User: A helical proline, with several binder side chains gathered around it, marks the site I am looking at on a DUF952 domain-containing protein from Devosia. The binder is a nanobody.

Target: MVYKIVSPGVWRLAQSSTAVPPMPVDQADGFIHLSTARQLNETLALHFAGRSEVVLLAVITSQIAGDLKWETSRGGDLFPHLYGVLPSQAIAWHQQIAVAVDGTCALPERVR

Starting design: EVQLVESGGGLVQAGGSLRLSCVASGIGSNLNSVAWYRQPPGNERDWVATIYKGSTFYADSVKGRFTVSRDNAKNTLYLQMNSLEPEDTATYYCWDDDRDIWGQGTLVTVSS

Predicted complex (target, then binder):
Amino acid sequence: MVYKIVSPGVWRLAQSSTAVPPMPVDQADGFIHLSTARQLNETLALHFAGRSEVVLLAVITSQIAGDLKWETSRGGDLFPHLYGVLPSQAIAWHQQIAVAVDGTCALPERVR
Amino acid sequence: EVQLVESGGGLVQAGGSLRLSCVASGIGSNLNSVAWYRQPPGNERDWVATIYKGSTFYADSVKGRFTVSRDNAKNTLYLQMNSLEPEDTATYYCWDDDRDIWGQGTLVTVSS
């Protein structure tokens, strides 16, 4: 599993579409930003702090493997970047979460 | 509460130009990460253009023809559309990423 964090409005569009729309950062960078389970807490703290509602998407890695690249980003670590469409069918589950103003978040136990 | 209201839609002939406006109103109406989307009749809502971290980004289908801009003093987002084609016919929506708020849309019809 890799993970995508989206606004609730983007997720609502995804539910009526064949694909999950890119977030503004994805539009800017030209690929869909994804995270491993280990990378989620820092990503949420740096980019989503104080958001009372975001949606965590669990993405089935085998459904996107053909367009998935692991590239150096924040801190020199390898991050999963999707150079292509994120199919709505690739979403195994979703969950609304809140990110505190200090950047902390209680992730679901199934994030592994 | 922030509300977004689009305007400037209408009927225009192919090759023509149109400028759309999206006015933010209400307490806390600053626009920082904002985008235009469009929904052609009977189709999915598609990304058009984004302002993110002070830079502009465009879908390939509109590059060179559309220009997105922002007037912070008026809390207004603009979309200048030139060289319009019949395939640009859609309801155009503005979106505030930070608050996950959509406008109600403005219809653009491009006739041949």

How do they meet?

Model: That proline is P24, numbering sequentially along each chain rather than by an antibody scheme. The binder's CDR2 covers target P24, V25, Q27 and A28. CDR3 also touches P24 and reaches the target's S7 to R12 stretch and R51, while the framework meets target L13, S17, T18 and Q27. All structures and binding effects here are computed predictions, not experimental measurements. Each mutant is compared with the working design, meaning the best so far.

User: What does F to D at binder position 57 do?

Model: It is predicted to weaken binding. F57, in CDR2, rests on target A28, and the aspartate mutant cannot be placed reliably. A charged group is probably a poor partner for alanine's methyl.

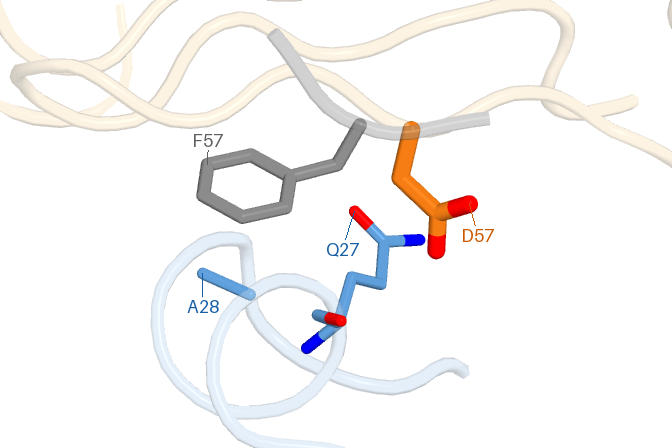
F to D at position 57, with the old side chain gray, the new one orange, and target Q27 and A28 blue. These views use one predicted model apiece and draw its polar contacts as dashes; the text follows the consensus of the predictions, so the two can differ.

User: And Y to I at position 52?

Model: Predicted affinity decreases. The CDR2 tyrosine lies across target P24, V25 and A28, whereas the mutant's binding mode is uncertain. Isoleucine is hydrophobic but may be too short to span that surface.

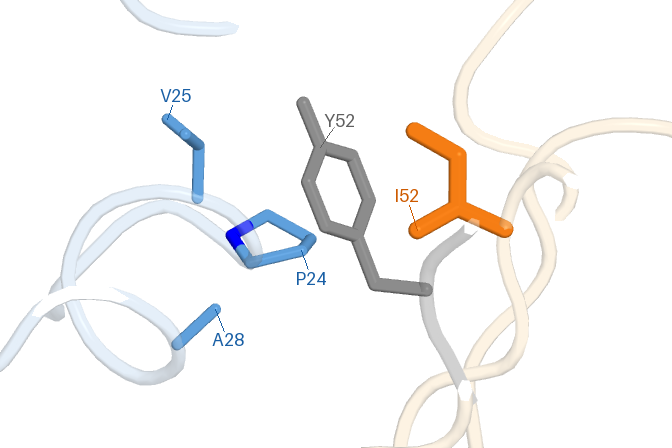
Y to I at position 52, beside target P24, V25 and A28.

User: What about F to I at position 57?

Model: This is a poorer predicted binder. No dependable structure shows whether isoleucine keeps the contact with target A28. Together with the aspartate result, it suggests that the ring's shape or reach matters beyond hydrophobicity.

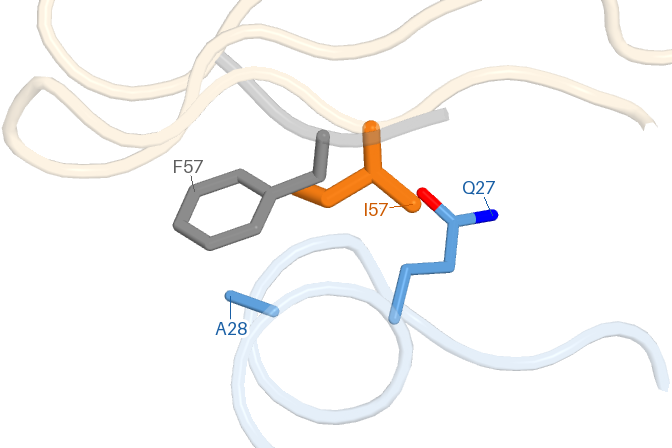
F to I at position 57, near target Q27 and A28.

User: How does Y to E at position 52 fare?

Model: It is predicted to destabilize the complex. The ring covering target P24, V25 and A28 is gone, and the new contacts are unresolved. Burying a carboxylate on these nonpolar residues would likely be costly.

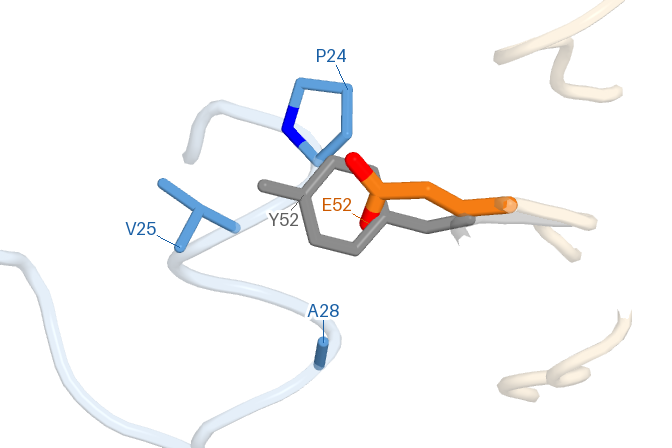
Y to E at position 52, overlaid on the working design's pose, with target P24, V25 and A28.

User: What happens with W to S at position 95?

Model: The mutant is predicted to bind more weakly. W95, in CDR3, contacts target S7, V10 and P24. Serine yields no trustworthy arrangement, perhaps because so small a side chain leaves a gap.

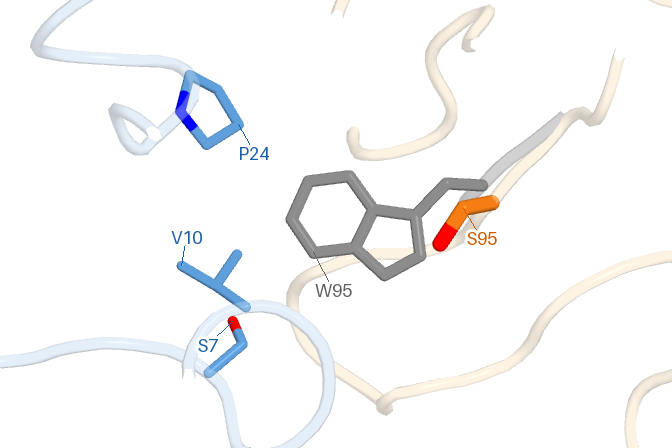
W to S at position 95, overlaid on the working design's pose, with target S7, V10 and P24.

User: And W to F at position 95?

Model: Predicted affinity increases greatly, and this becomes the working design. Of tryptophan's target partners, S7, V10 and P24, phenylalanine keeps only V10. Binder W102 gains a hydrogen bond to the target's G9 backbone, while binder D97 loses its salt bridge to target R51. A smaller ring may let the surfaces settle together while retaining nonpolar bulk that serine lacks.

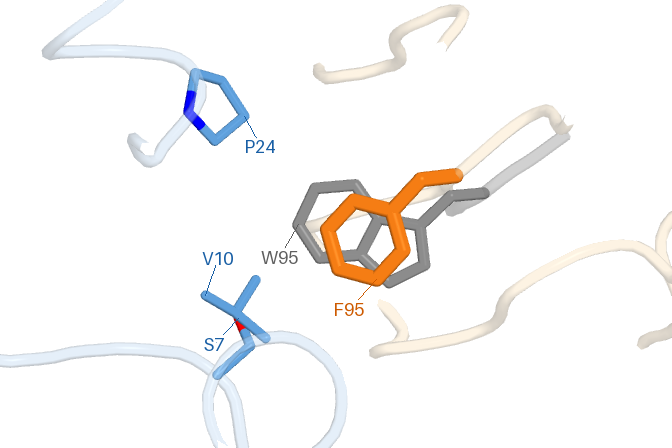
W to F at position 95, among target S7, V10 and P24.

User: What about T to Q at position 50?

Model: It is predicted to strengthen binding, and is carried forward. In CDR2, T50 touches target P24 and hydrogen-bonds to Q27. Glutamine lies against both and bonds to the P24 backbone, plausibly thanks to its longer reach. Binder D97 regains its salt bridge with target R51, although binder Y37 and W47 lose their hydrogen bonds to target Q27, and binder D100 loses contact with target S7.

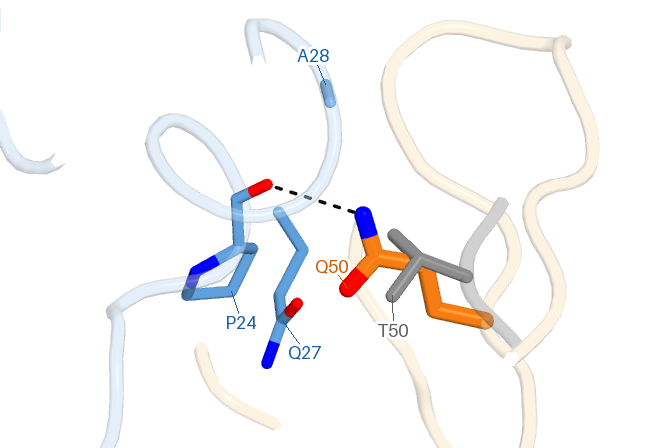
T to Q at position 50, with target P24, Q27 and A28.

User: How about Q to Y at position 50?

Model: The result is a much poorer predicted binder. The amide that bonds to the target's P24 backbone is removed, and the mutant has no clear placement. A rigid ring may crowd this spot.

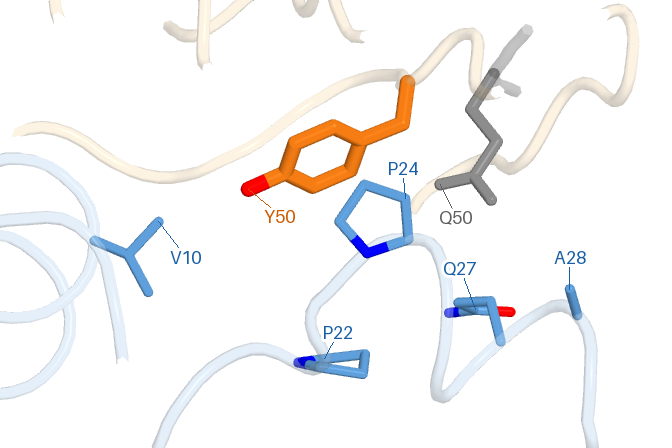
Q to Y at position 50, with target V10, P22, P24, Q27 and A28.

User: What does Y to W at position 52 do?

Model: Predicted affinity decreases sharply. Tyrosine fits over target P24, V25 and A28, but tryptophan's contacts cannot be assigned with confidence. Its double ring may be too large or differently angled.

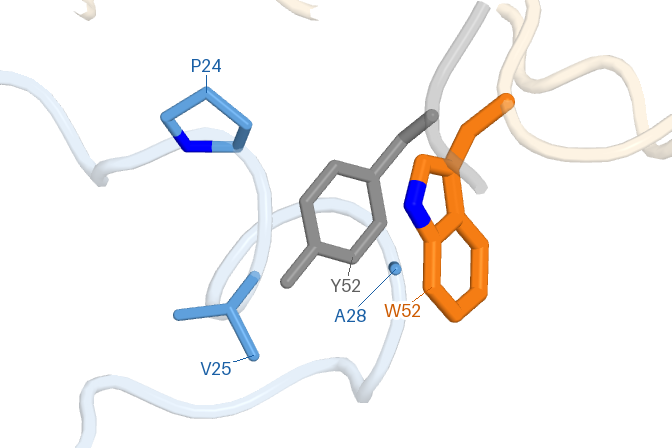
Y to W at position 52, overlaid on the working design's pose, with target P24, V25 and A28.

User: And Y to F at position 52?

Model: This mutant is predicted to bind more weakly. Phenylalanine lacks only the hydroxyl and still covers target P24, V25 and A28, so the local contacts do not explain the result. Elsewhere, binder D98 loses its salt bridge to target R51, which may contribute.

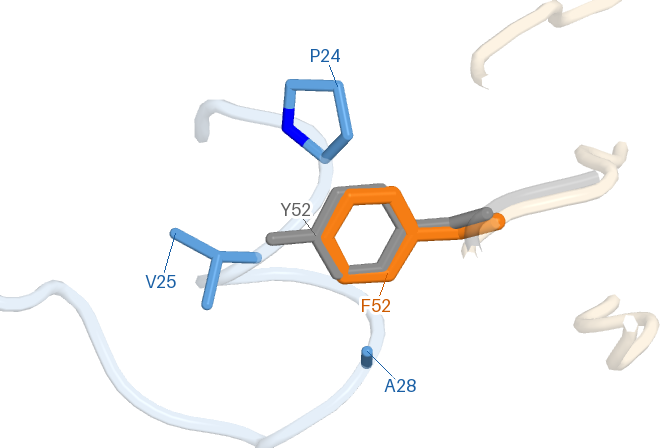
Y to F at position 52, against target P24, V25 and A28.

User: What happens with D to M at position 97?

Model: It is predicted to destabilize the complex severely. D97, in CDR3, hydrogen-bonds to target S7, touches P24, and holds R51 through both a salt bridge and a backbone hydrogen bond. The mutant's geometry is uncertain, but methionine lacks the carboxylate that probably ties these target segments to the binder.

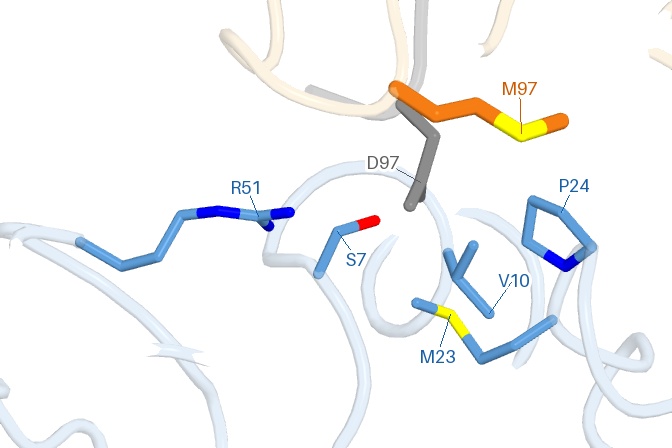
D to M at position 97, with target S7, V10, M23, P24 and R51.

User: How does Q to M at position 50 fare?

Model: It is predicted to weaken binding substantially, and no reliable complex emerges. Methionine has about glutamine's length but cannot donate a side-chain hydrogen bond to the target's P24 backbone, suggesting that reach alone is insufficient.

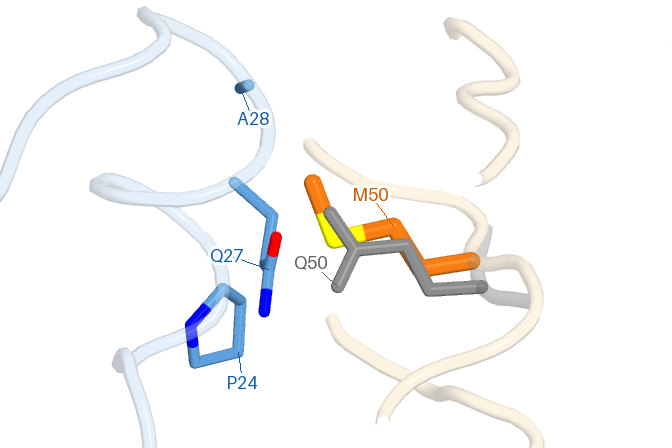
Q to M at position 50, near target P24, Q27 and A28.

User: What about D to P at position 98?

Model: Predicted affinity decreases steeply. D98, in CDR3, forms a salt bridge with target R51, which proline only grazes. Binder W102 also loses its hydrogen bond to the target's G9 backbone. The missing charge is a likely cause, and proline may constrain the loop too.

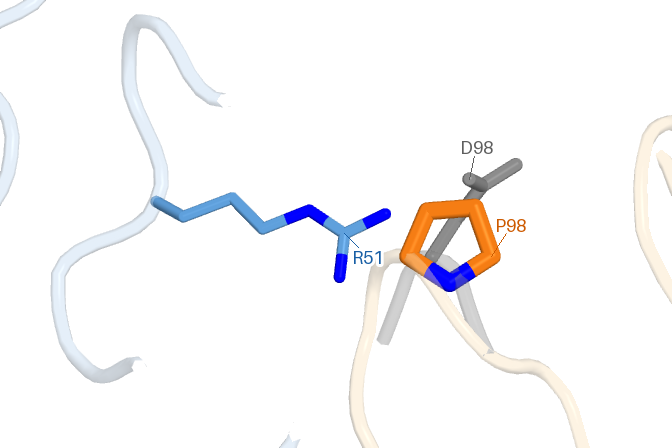
D to P at position 98, beside target R51.

User: And D to F at position 98?

Model: The mutant is predicted to bind far more weakly. Phenylalanine leans on target R51 in place of the salt bridge, and the bond from binder W102 to target G9 again disappears. Both replacements point to a preference for negative charge here.

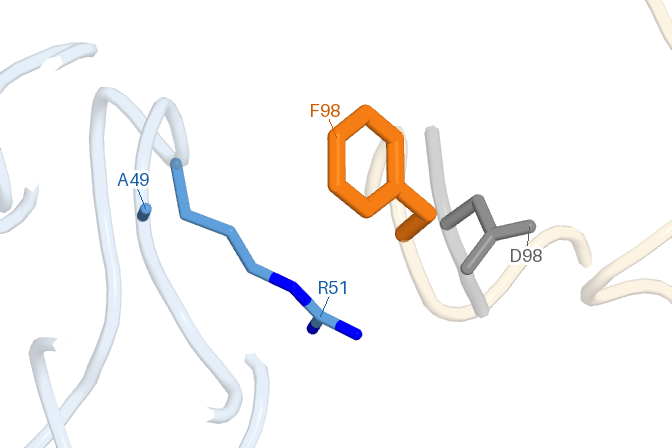
D to F at position 98, with target A49 and R51.

User: What does D to V at position 100 do?

Model: It gives a far poorer predicted binder. D100, in CDR3, touches target P8, hydrogen-bonds to the G9 backbone and forms a salt bridge with R12. With valine, the binder's position is unclear. A branched, nonpolar side chain may suit this polar spot badly.

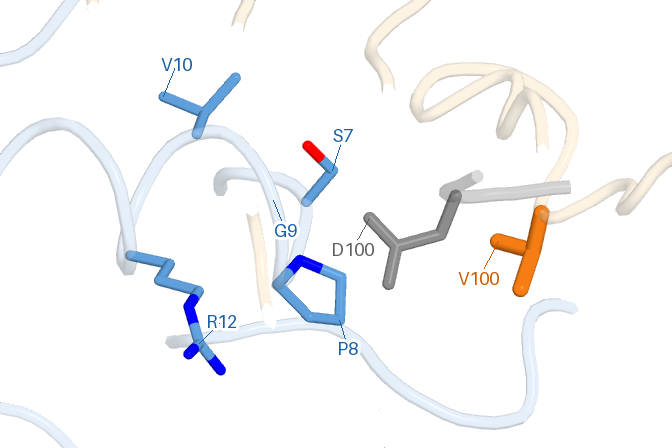
D to V at position 100, with target S7, P8, G9, V10 and R12.

User: How about D to L at position 97?

Model: This is predicted to weaken binding greatly. Leucine roughly resembles aspartate in shape but cannot reproduce its hydrogen bond to target S7 or its salt bridge to R51. As with methionine, no convincing structure results, and the lost carboxylate is the likely reason.

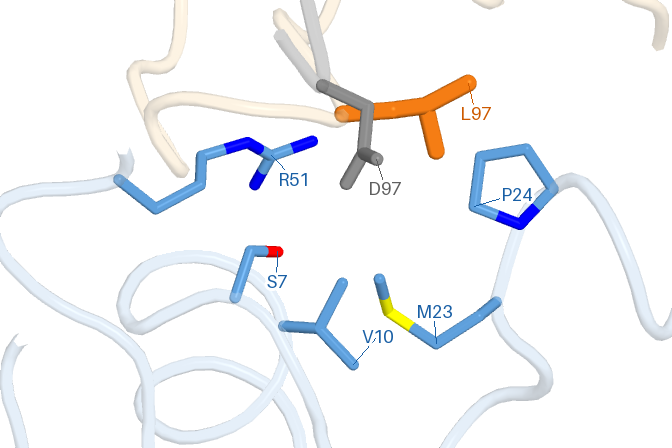
D to L at position 97, overlaid on the working design's pose, with target S7, V10, M23, P24 and R51.

User: And D to S at position 100?

Model: The mutant is predicted to bind much more tightly and becomes the working design. Serine keeps the contact with target P8 and the hydrogen bond to the G9 backbone. The salt bridge to target R12 gives way to a hydrogen bond from serine's own backbone, while binder D97 loses its backbone bond to target R51. Set beside valine, this suggests that a small hydrogen-bonding group matters more here than charge.

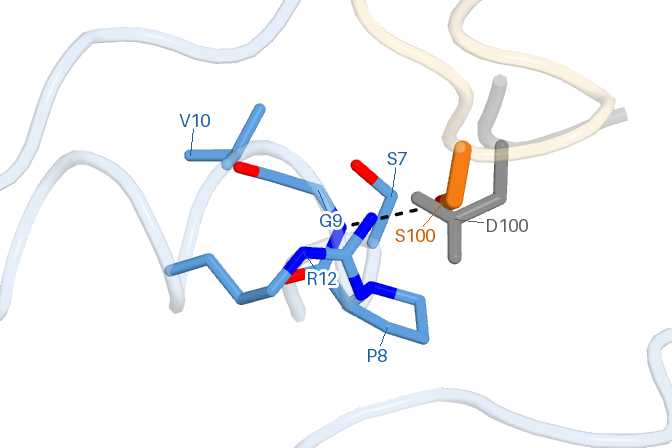
D to S at position 100, with target S7, P8, G9, V10 and R12.

User: What happens with S to D at position 33?

Model: It is predicted to destabilize the complex markedly, so serine stays. S33, in CDR1, only brushes target P24, and the mutant's placement is unreliable, so the contacts explain little. A larger, charged group may be hard to accommodate beside the proline.

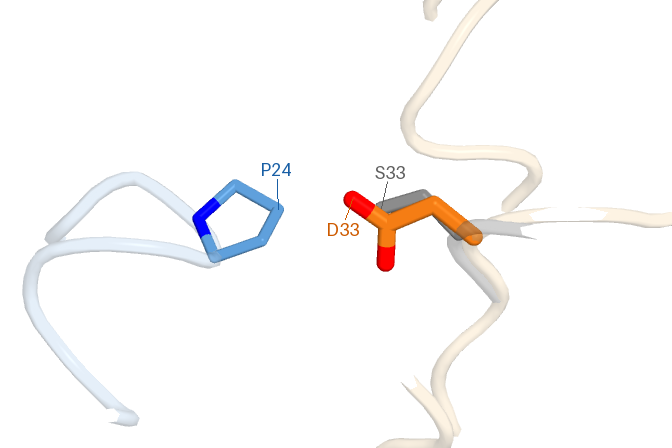
S to D at position 33, overlaid on the working design's pose, with target P24.

User: Which design is best overall?

Model: It combines W to F at position 95, T to Q at position 50 and D to S at position 100. It is a far better predicted binder than the start, with a confidently modelled interface.

Final design: EVQLVESGGGLVQAGGSLRLSCVASGIGSNLNSVAWYRQPPGNERDWVAQIYKGSTFYADSVKGRFTVSRDNAKNTLYLQMNSLEPEDTATYYCFDDDRSIWGQGTLVTVSS

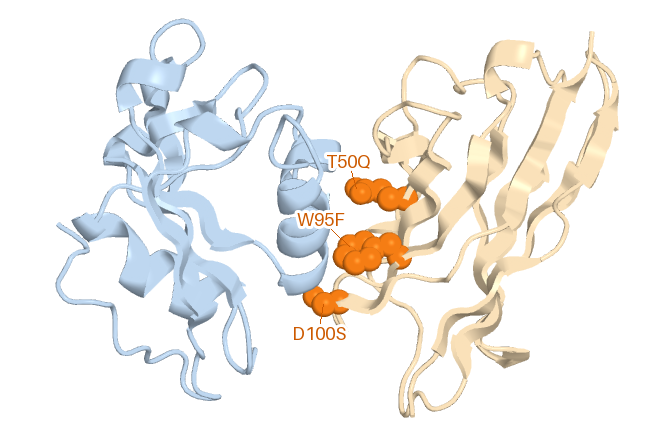
The whole final complex, with the target pale blue, the binder pale orange and the side chains that differ from the start as orange spheres.

User: So what does this target want from a binder?

Model: Over the target's P24 to A28 stretch, the predictions favor single aromatic rings, binder Y52 and F57, with Q50 reaching the P24 backbone. In CDR3 they favor a medium-sized ring, F95, against target V10, acidic D97 and D98 facing target R51, and small, polar S100 beside the target's G9 backbone. Binder framework residues Y37, E44, R45, W47 and W102 complete the modelled interface, though no mutant tests them.

The predictions disfavor adding negative charge at binder positions 33, 52 and 57, trading the CDR2 rings for isoleucine, and enlarging Y52 or removing its hydroxyl. They also argue against shrinking position 95 to serine, or replacing the polar groups at 50, 97, 98 and 100 with largely hydrophobic side chains.